Reading the interface of a minibinder against a Pasteurella multocida S24 peptidase

The target was an S24 family peptidase from Pasteurella multocida, possibly just one domain of the full protein. The site ran along its C-terminal strand and took in nearby loops and a helical stretch near the N-terminus. Every structure and binding outcome described here came from a prediction model, and none was measured.

Target sequence: NGEEDGGYFHIASDMLPHDIDTANLLAYLHLGDSMNPLFQDNDVLLINKLDKEIKMDFPFLLEFSGYSGVKKVSRNDFSNEYIIHSENKDFLPIYKPQNEVTIIGRVIWCSRFI

Starting binder, 73 residues: FRLVYEPPDTESWLTPEDVERLVSGAVEIFFARAGLRGEEAEAVARVYDDGTLTINLSVGEKKMHFLFFPPPQ

The predicted pose of the binder on its target:
Amino acid sequence: NGEEDGGYFHIASDMLPHDIDTANLLAYLHLGDSMNPLFQDNDVLLINKLDKEIKMDFPFLLEFSGYSGVKKVSRNDFSNEYIIHSENKDFLPIYKPQNEVTIIGRVIWCSRFI
Amino acid sequence: FRLVYEPPDTESWLTPEDVERLVSGAVEIFFARAGLRGEEAEAVARVYDDGTLTINLSVGEKKMHFLFFPPPQ
Repeated sequence: NGEEDGGYFHIASDMLPHDIDTANLLAYLHLGDSMNPLFQDNDVLLINKLDKEIKMDFPFLLEFSGYSGVKKVSRNDFSNEYIIHSENKDFLPIYKPQNEVTIIGRVIWCSRFI
Repeated sequence: FRLVYEPPDTESWLTPEDVERLVSGAVEIFFARAGLRGEEAEAVARVYDDGTLTINLSVGEKKMHFLFFPPPQ
């Protein structure tokens, strides 16, 4: 757990056009079935904390009252809300004022043992 | 490692060289996390038309899957 820091940094650096400090990458353990089939229970997600801009519907690590986790997020600029929804269609979308949600970072890759 | 690469039907944000580099990094993570040394991994990489890259790695019964997203436009 966390022994190969150089490995994670190397992967992130090679994927991106510019160097990323390891302090700006976060390995997040995803639990549950809300993002099935895209992210499955026990997937490890790599989060880029320098990328918090919501442009298109996309998975981000986020927090709001009572919740912390990964969801797909899009925005409605007319209402100043985020639309927070799950890949798994059995889960209903949540609408929150943008100022009530903290965007932690964009999911850039996922890994899973099979 | 041995790599089978399946390119997309459309132009990709990743060159074949980019894919090989990402597979190499994924193999390093796989070996570190699975405690592997001196083995040769089998790797199957596919880039989809939406730009998503999947990498499936195996050494015997040990298997790992990676999913990479393209940058947003």

Binder residues K63, H65, L67 and F69 made backbone hydrogen bonds to the target's I114, R112, C110 and I108, respectively, pairing the fourth strand and the loop after it with the target strand. The binder's first helix lay against the target's Y8, M15, W109 and F113. A script chose each round's mutations and applied them to the incumbent, the best design up to that point.

Round 1 tried P71V, and the sequence containing it was predicted to bind more loosely than the starting design. Neither proline nor valine kept a lasting contact from this spot in the binder's tail, and F69 actually gained one with the target's W109, so the contacts did not explain the loss. Proline restricts the backbone and may have helped hold the tail in shape. The start remained the incumbent.

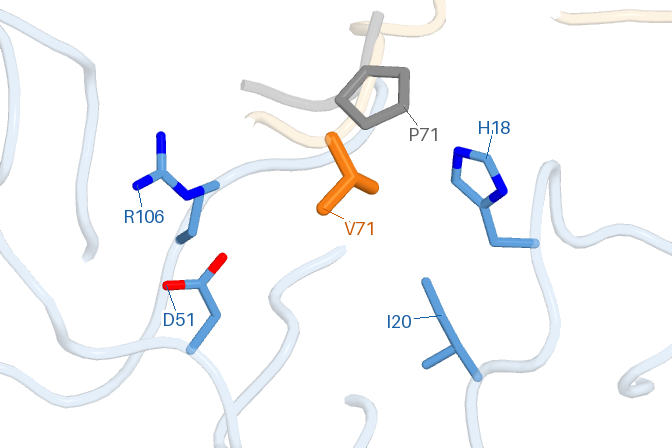
P71V near the target's H18, I20, D51 and R106, with the old side chain in gray, the new one in orange and target residues in blue. These views use one predicted model apiece and draw its polar contacts as dashes; some don't hold up in repeat predictions, and the text doesn't count them.

Round 2 made L22I/A26P/H65D, and binding was expected to be poorer. In the helix, I22 still met the target's M15, and P26 only grazed it. On the strand, D65 kept the backbone bond to the target's R112 but lost histidine's packing against R112 and I114. New contacts from binder R21 and K63 did not compensate. Either the shorter side chain at 65 or a helix-disrupting proline could have been responsible, and the set was dropped.

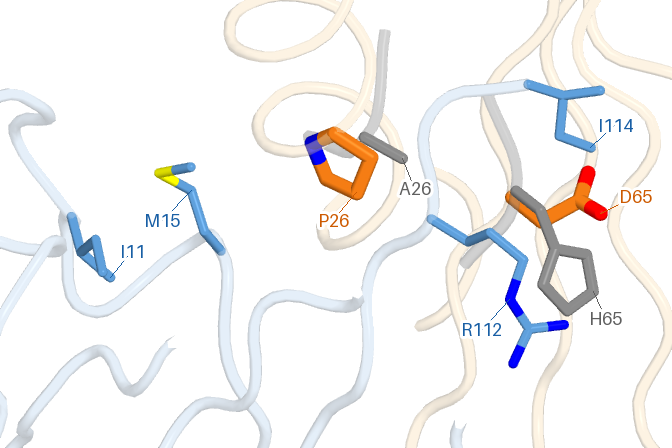
H65D and A26P with the target's I11, M15, R112 and I114.

Round 3 brought A41P/N56D/E61D. By the model's reckoning, this variant was about as good a binder as the incumbent. Loop positions 41 and 61 stayed clear of the target, while strand position 56 gave up a faint touch on the target's I114. Binder R21 and Q73 gained hydrogen bonds, and H65 lost its contact with I114. These peripheral shifts apparently amounted to little, and the incumbent stayed.

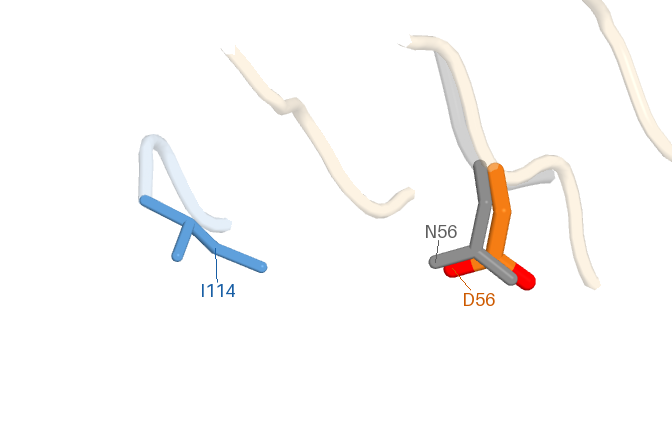
N56D beside the target's I114.

Round 4 tested F68I, and the sequence carrying it was predicted to bind more tightly. On the pairing strand, phenylalanine had touched the target's M15 and W109, whereas isoleucine touched only W109. Meanwhile, binder L22 reached the target's L16, and R21 hydrogen-bonded to the backbone of the target's D14. Isoleucine is well suited to strands, and its smaller size may have let the helix settle more comfortably. This single mutation gave a new incumbent.

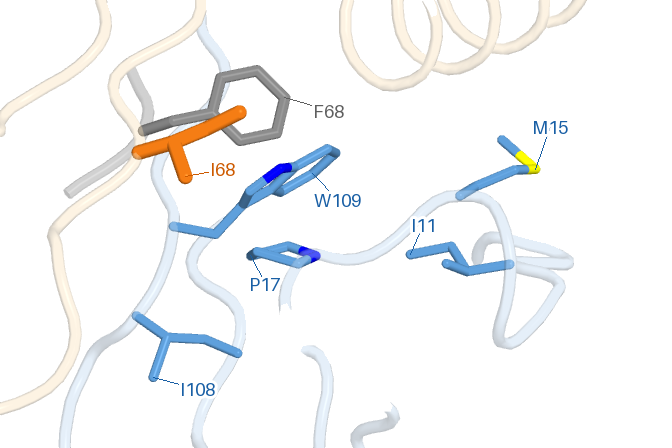
F68I among the target's I11, M15, P17, I108 and W109.

With L22K/I29V/F69K in round 5, binding was forecast to be far poorer, and the model could not place the binder reliably. In the incumbent, helix residues L22 and I29 had covered the target's L16, M15 and W109, while F69 sat against its F39, F58, V107 and I108. Putting lysines on two such greasy patches was probably costly, though the mutations could not be separated. None was kept.

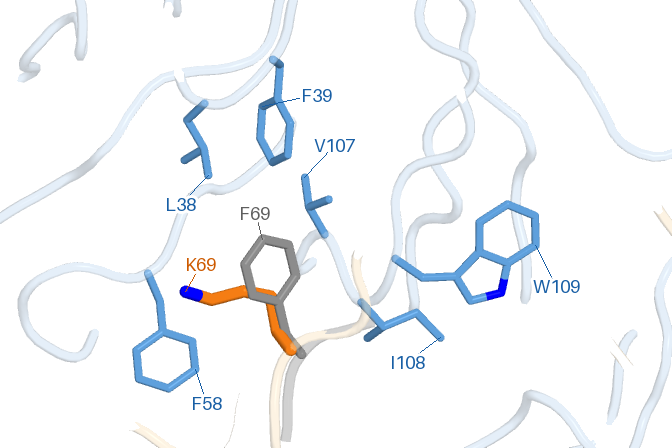
F69K with the target's L38, F39, F58, V107, I108 and W109.

Round 6 combined F66E/L67F/F69I, which the model judged a far weaker binder, again without a trustworthy complex. F66 had rested on the target's W109 and S111, L67 had paired with C110, and F69 had occupied the hydrophobic patch. Losing the rings at 66 and 69, with a charge replacing one, plausibly undermined that whole stretch. The set was discarded.

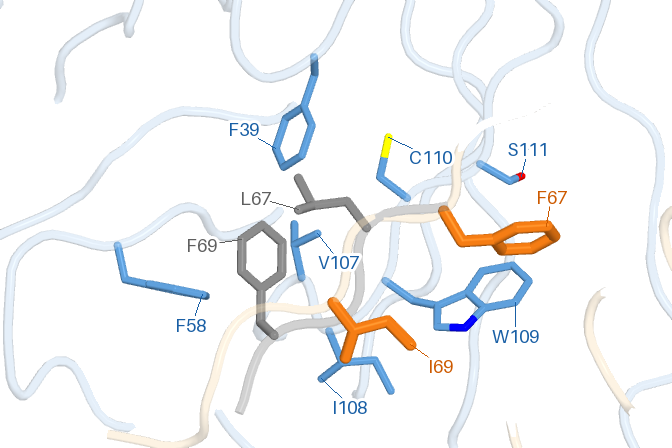
F69I and L67F laid onto the earlier design's pose, with the target's F39, F58 and V107 through S111.

Round 7 tried L22I/A34L/F66E. This sequence was predicted to bind far more loosely, and its placement was uncertain. Helix residues L22 and A34 had touched the target's L16 and F113, so a leucine at 34 may have been crowded. F66E, shared with the previous round, was another suspect, since a carboxylate is a poor substitute for a ring against the target's W109. The incumbent stood.

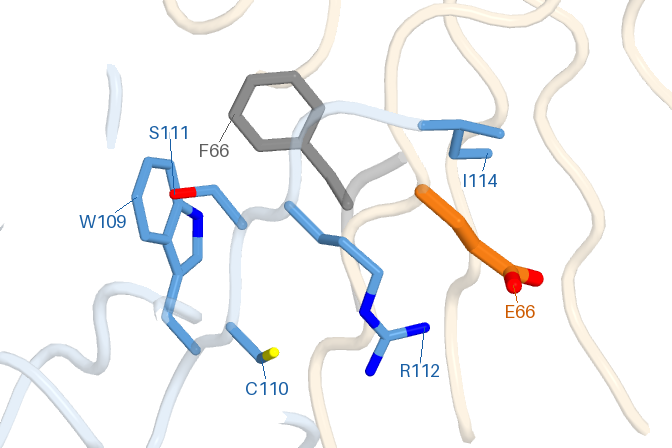
F66E laid onto the earlier design's pose, with the target's W109, C110, S111, R112 and I114.

Round 8 made Y48H alone, and binding was expected to be comparable. Neither side chain engaged the target from this position on the second strand, which probably explained the indifference. Binder I29 lost its contact with the target's M15 at no evident cost. The mutation was not carried forward from this round.

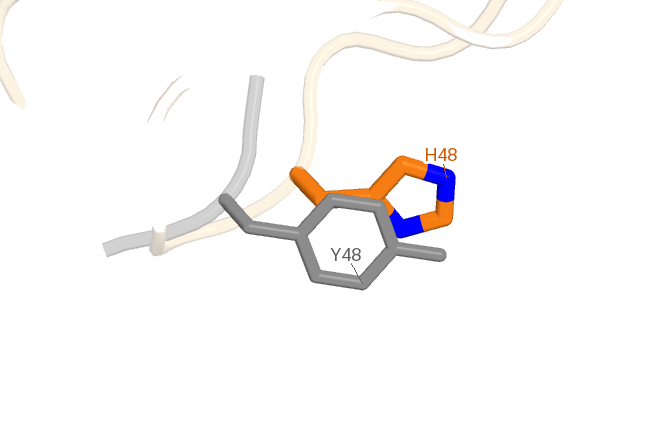
Y48H, with no target residue close enough to draw.

Round 9 introduced L67Y/F69M/P72Q, reckoned by the model to be a weaker binder than the incumbent. Y67 kept the backbone bond to the target's C110 and added packing there. Proline 72 had leaned on the target's R106, and glutamine extended this with packing against K55 and F58 and hydrogen bonds to D51 and the backbone of E53, K55 and M56. M69 held most of phenylalanine's contacts but lost the target's F58, and binder R21 lost its bond to D14. Exposed hydrogen bonds compete with water and may not have repaid a poorer fit at 69. The set was dropped.

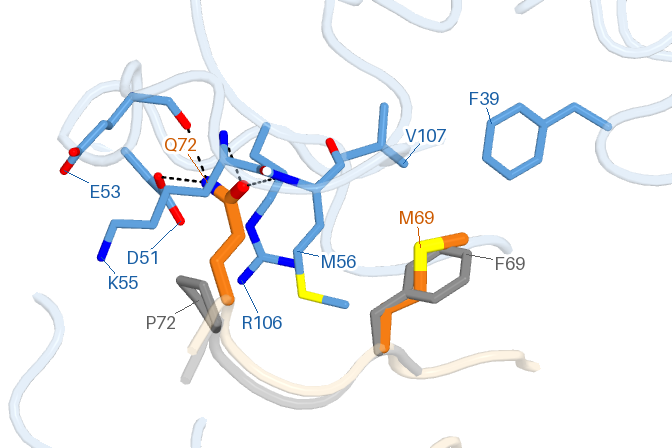
F69M and P72Q with the target's F39, D51, E53, K55, M56, R106 and V107.

Round 10 tested D18E/G38N/F66W, and the resulting sequence was predicted to bind more tightly. In the helix, the longer E18 reached the target's M15, which aspartate had not, while loop position 38 stayed out of contact. W66 kept the target's W109 and S111 and extended to Y8. Binder I29 shifted from M15 and W109 to Y8, and L22 let go of L16. The broader ring at 66 was an appealing explanation, but it was never tested alone. All three mutations entered the incumbent.

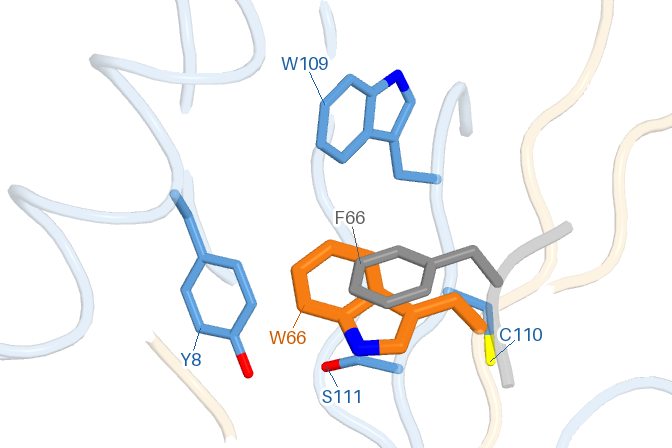
F66W with the target's Y8, W109, C110 and S111.

With F31Y in round 11, the expected binding was about the same. This helix position did not engage the target with either ring, and no contacts changed elsewhere. The extra hydroxyl seemingly had nothing to offer the interface, so F31 stayed.

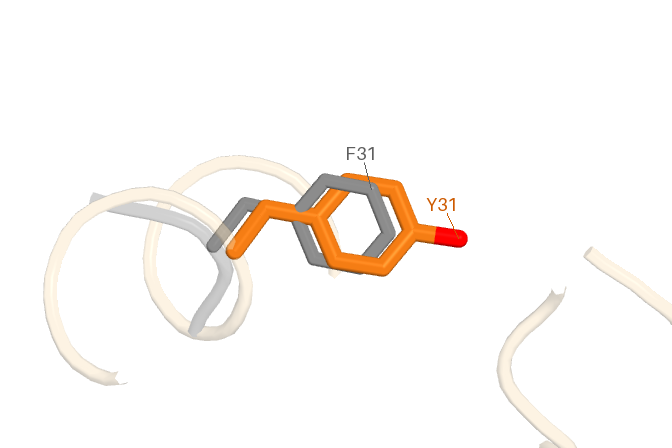
F31Y, with no target residue near enough to be shown.

Round 12 made K63N/M64K/F69W. By the model's estimate it was a far weaker binder, with no dependable docked arrangement. K63 had paired with the target's I114 through its backbone, and M64 had lain against F113. Lysine put a charge where that nonpolar contact had been, and tryptophan may have been too large for the space F69 occupied. Nothing was kept.

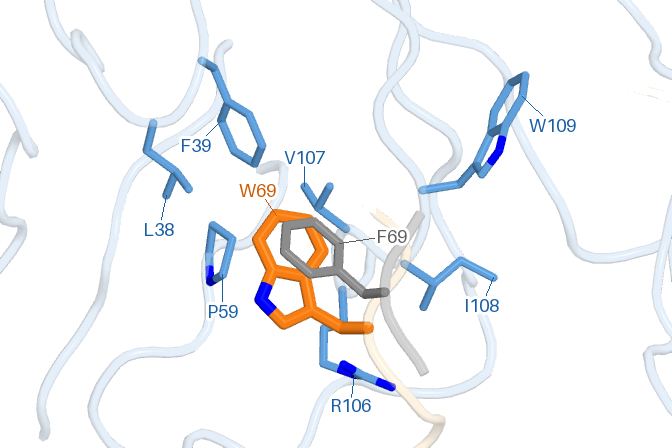
F69W with the target's L38, F39, P59 and R106 through W109.

Round 13 tried A26M/M64E/F69I, and this sequence too was predicted to bind far more loosely, with its position unresolved. Helix residue A26 had only brushed the target's I11, and methionine may not have fitted there. Position 64 again took a charge beside the target's F113, while 69 again lost its ring. Any of these could have contributed, and the incumbent was unchanged.

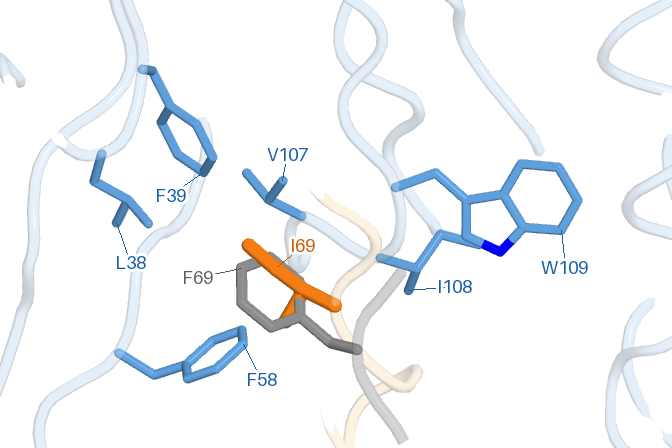
F69I laid onto the earlier design's pose, with the target's L38, F39, F58, V107, I108 and W109.

For K63R/F69I/Q73N in round 14, the forecast was far poorer binding and no credible complex. K63 had paired with the target's I114 through backbone atoms that arginine also has, and terminal Q73 had scarcely reached the target's K55. Both swaps were conservative, which pointed toward F69I without proving it. A short, branched side chain probably could not span the target's F39, F58, V107 and I108 as the ring had. The set was dropped.

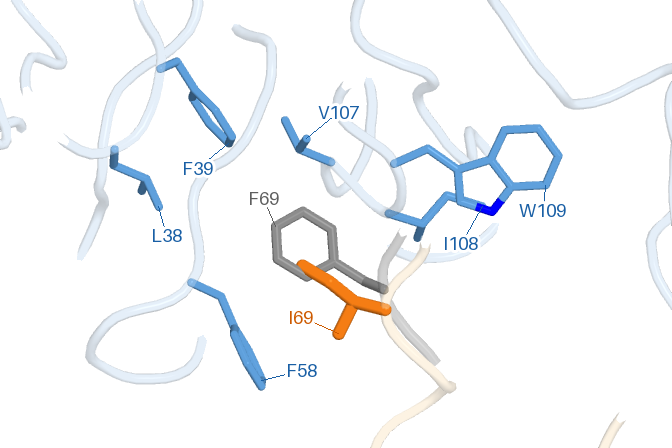
F69I with the target's L38, F39, F58, V107, I108 and W109.

Round 15 combined F30M/A34Y/F69Y, which the model rated a far weaker binder and could not dock with any certainty. Helix residues F30 and A34 had both met the target's F113, so this removed one ring and put another where a methyl group had been. Tyrosine at 69 also brought a hydroxyl to a hydrophobic patch. Either region could have suffered, and the incumbent held.

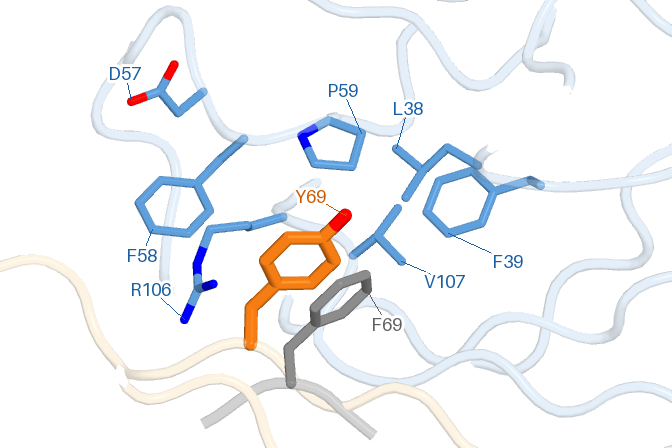
F69Y with the target's L38, F39, D57, F58, P59, R106 and V107.

Round 16 tested Y48H/N56D/E61D, and the sequence containing them was predicted to bind more tightly. Strand positions 48 and 56 remained out of contact, and loop residue D61 just grazed the target's I114. Elsewhere, W66 lost the target's Y8 but hydrogen-bonded to S111, I68 reached L16, and the F69 backbone bonded to the target's H18. These mutations had appeared in neutral variants in rounds 3 and 8, before the incumbent last changed. Their benefit here seemed indirect, and their own contacts did not account for it. All three were kept.

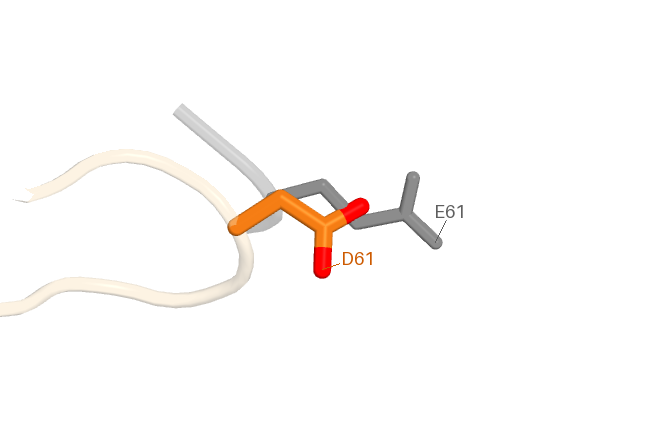
E61D, with no target residue close enough to appear in the view.

That design was the best overall, with a confidently modelled interface and far better predicted binding than the start. It carried D18E/G38N/Y48H/N56D/E61D/F66W/F68I.

Final binder: FRLVYEPPDTESWLTPEEVERLVSGAVEIFFARAGLRNEEAEAVARVHDDGTLTIDLSVGDKKMHWLIFPPPQ

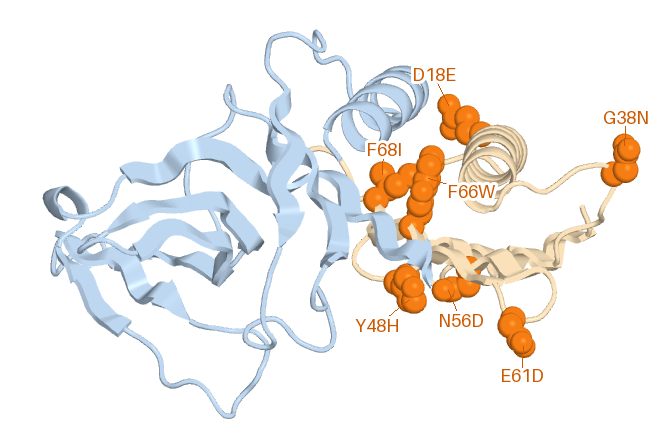
The whole final complex, with the target in pale blue, the binder in pale orange and the side chains that differ from the start as orange spheres.

The predictions favored a binder that paired with the target's C-terminal strand through the backbone at 63, 65, 67 and 69, with mostly nonpolar side chains around that pairing. They favored phenylalanine at 69, against the target's F39, F58, V107 and I108: every variant replacing it fared worse, although each also carried other mutations. Over the target's W109, the preferred designs had a large aromatic at 66 and isoleucine at 68, the only gain traced to a single mutation. Binder F30, R33, A34 and M64 surrounded the target's F113, while L22 and I29 covered its I11, M15 and P17, and proline was preferred to valine at 71. The changes to avoid, judging from sets that mixed several mutations, were charges at 22, 64, 66 or 69, bulky side chains at 26 or 34, and extra polar contacts in the tail at the expense of hydrophobic fit.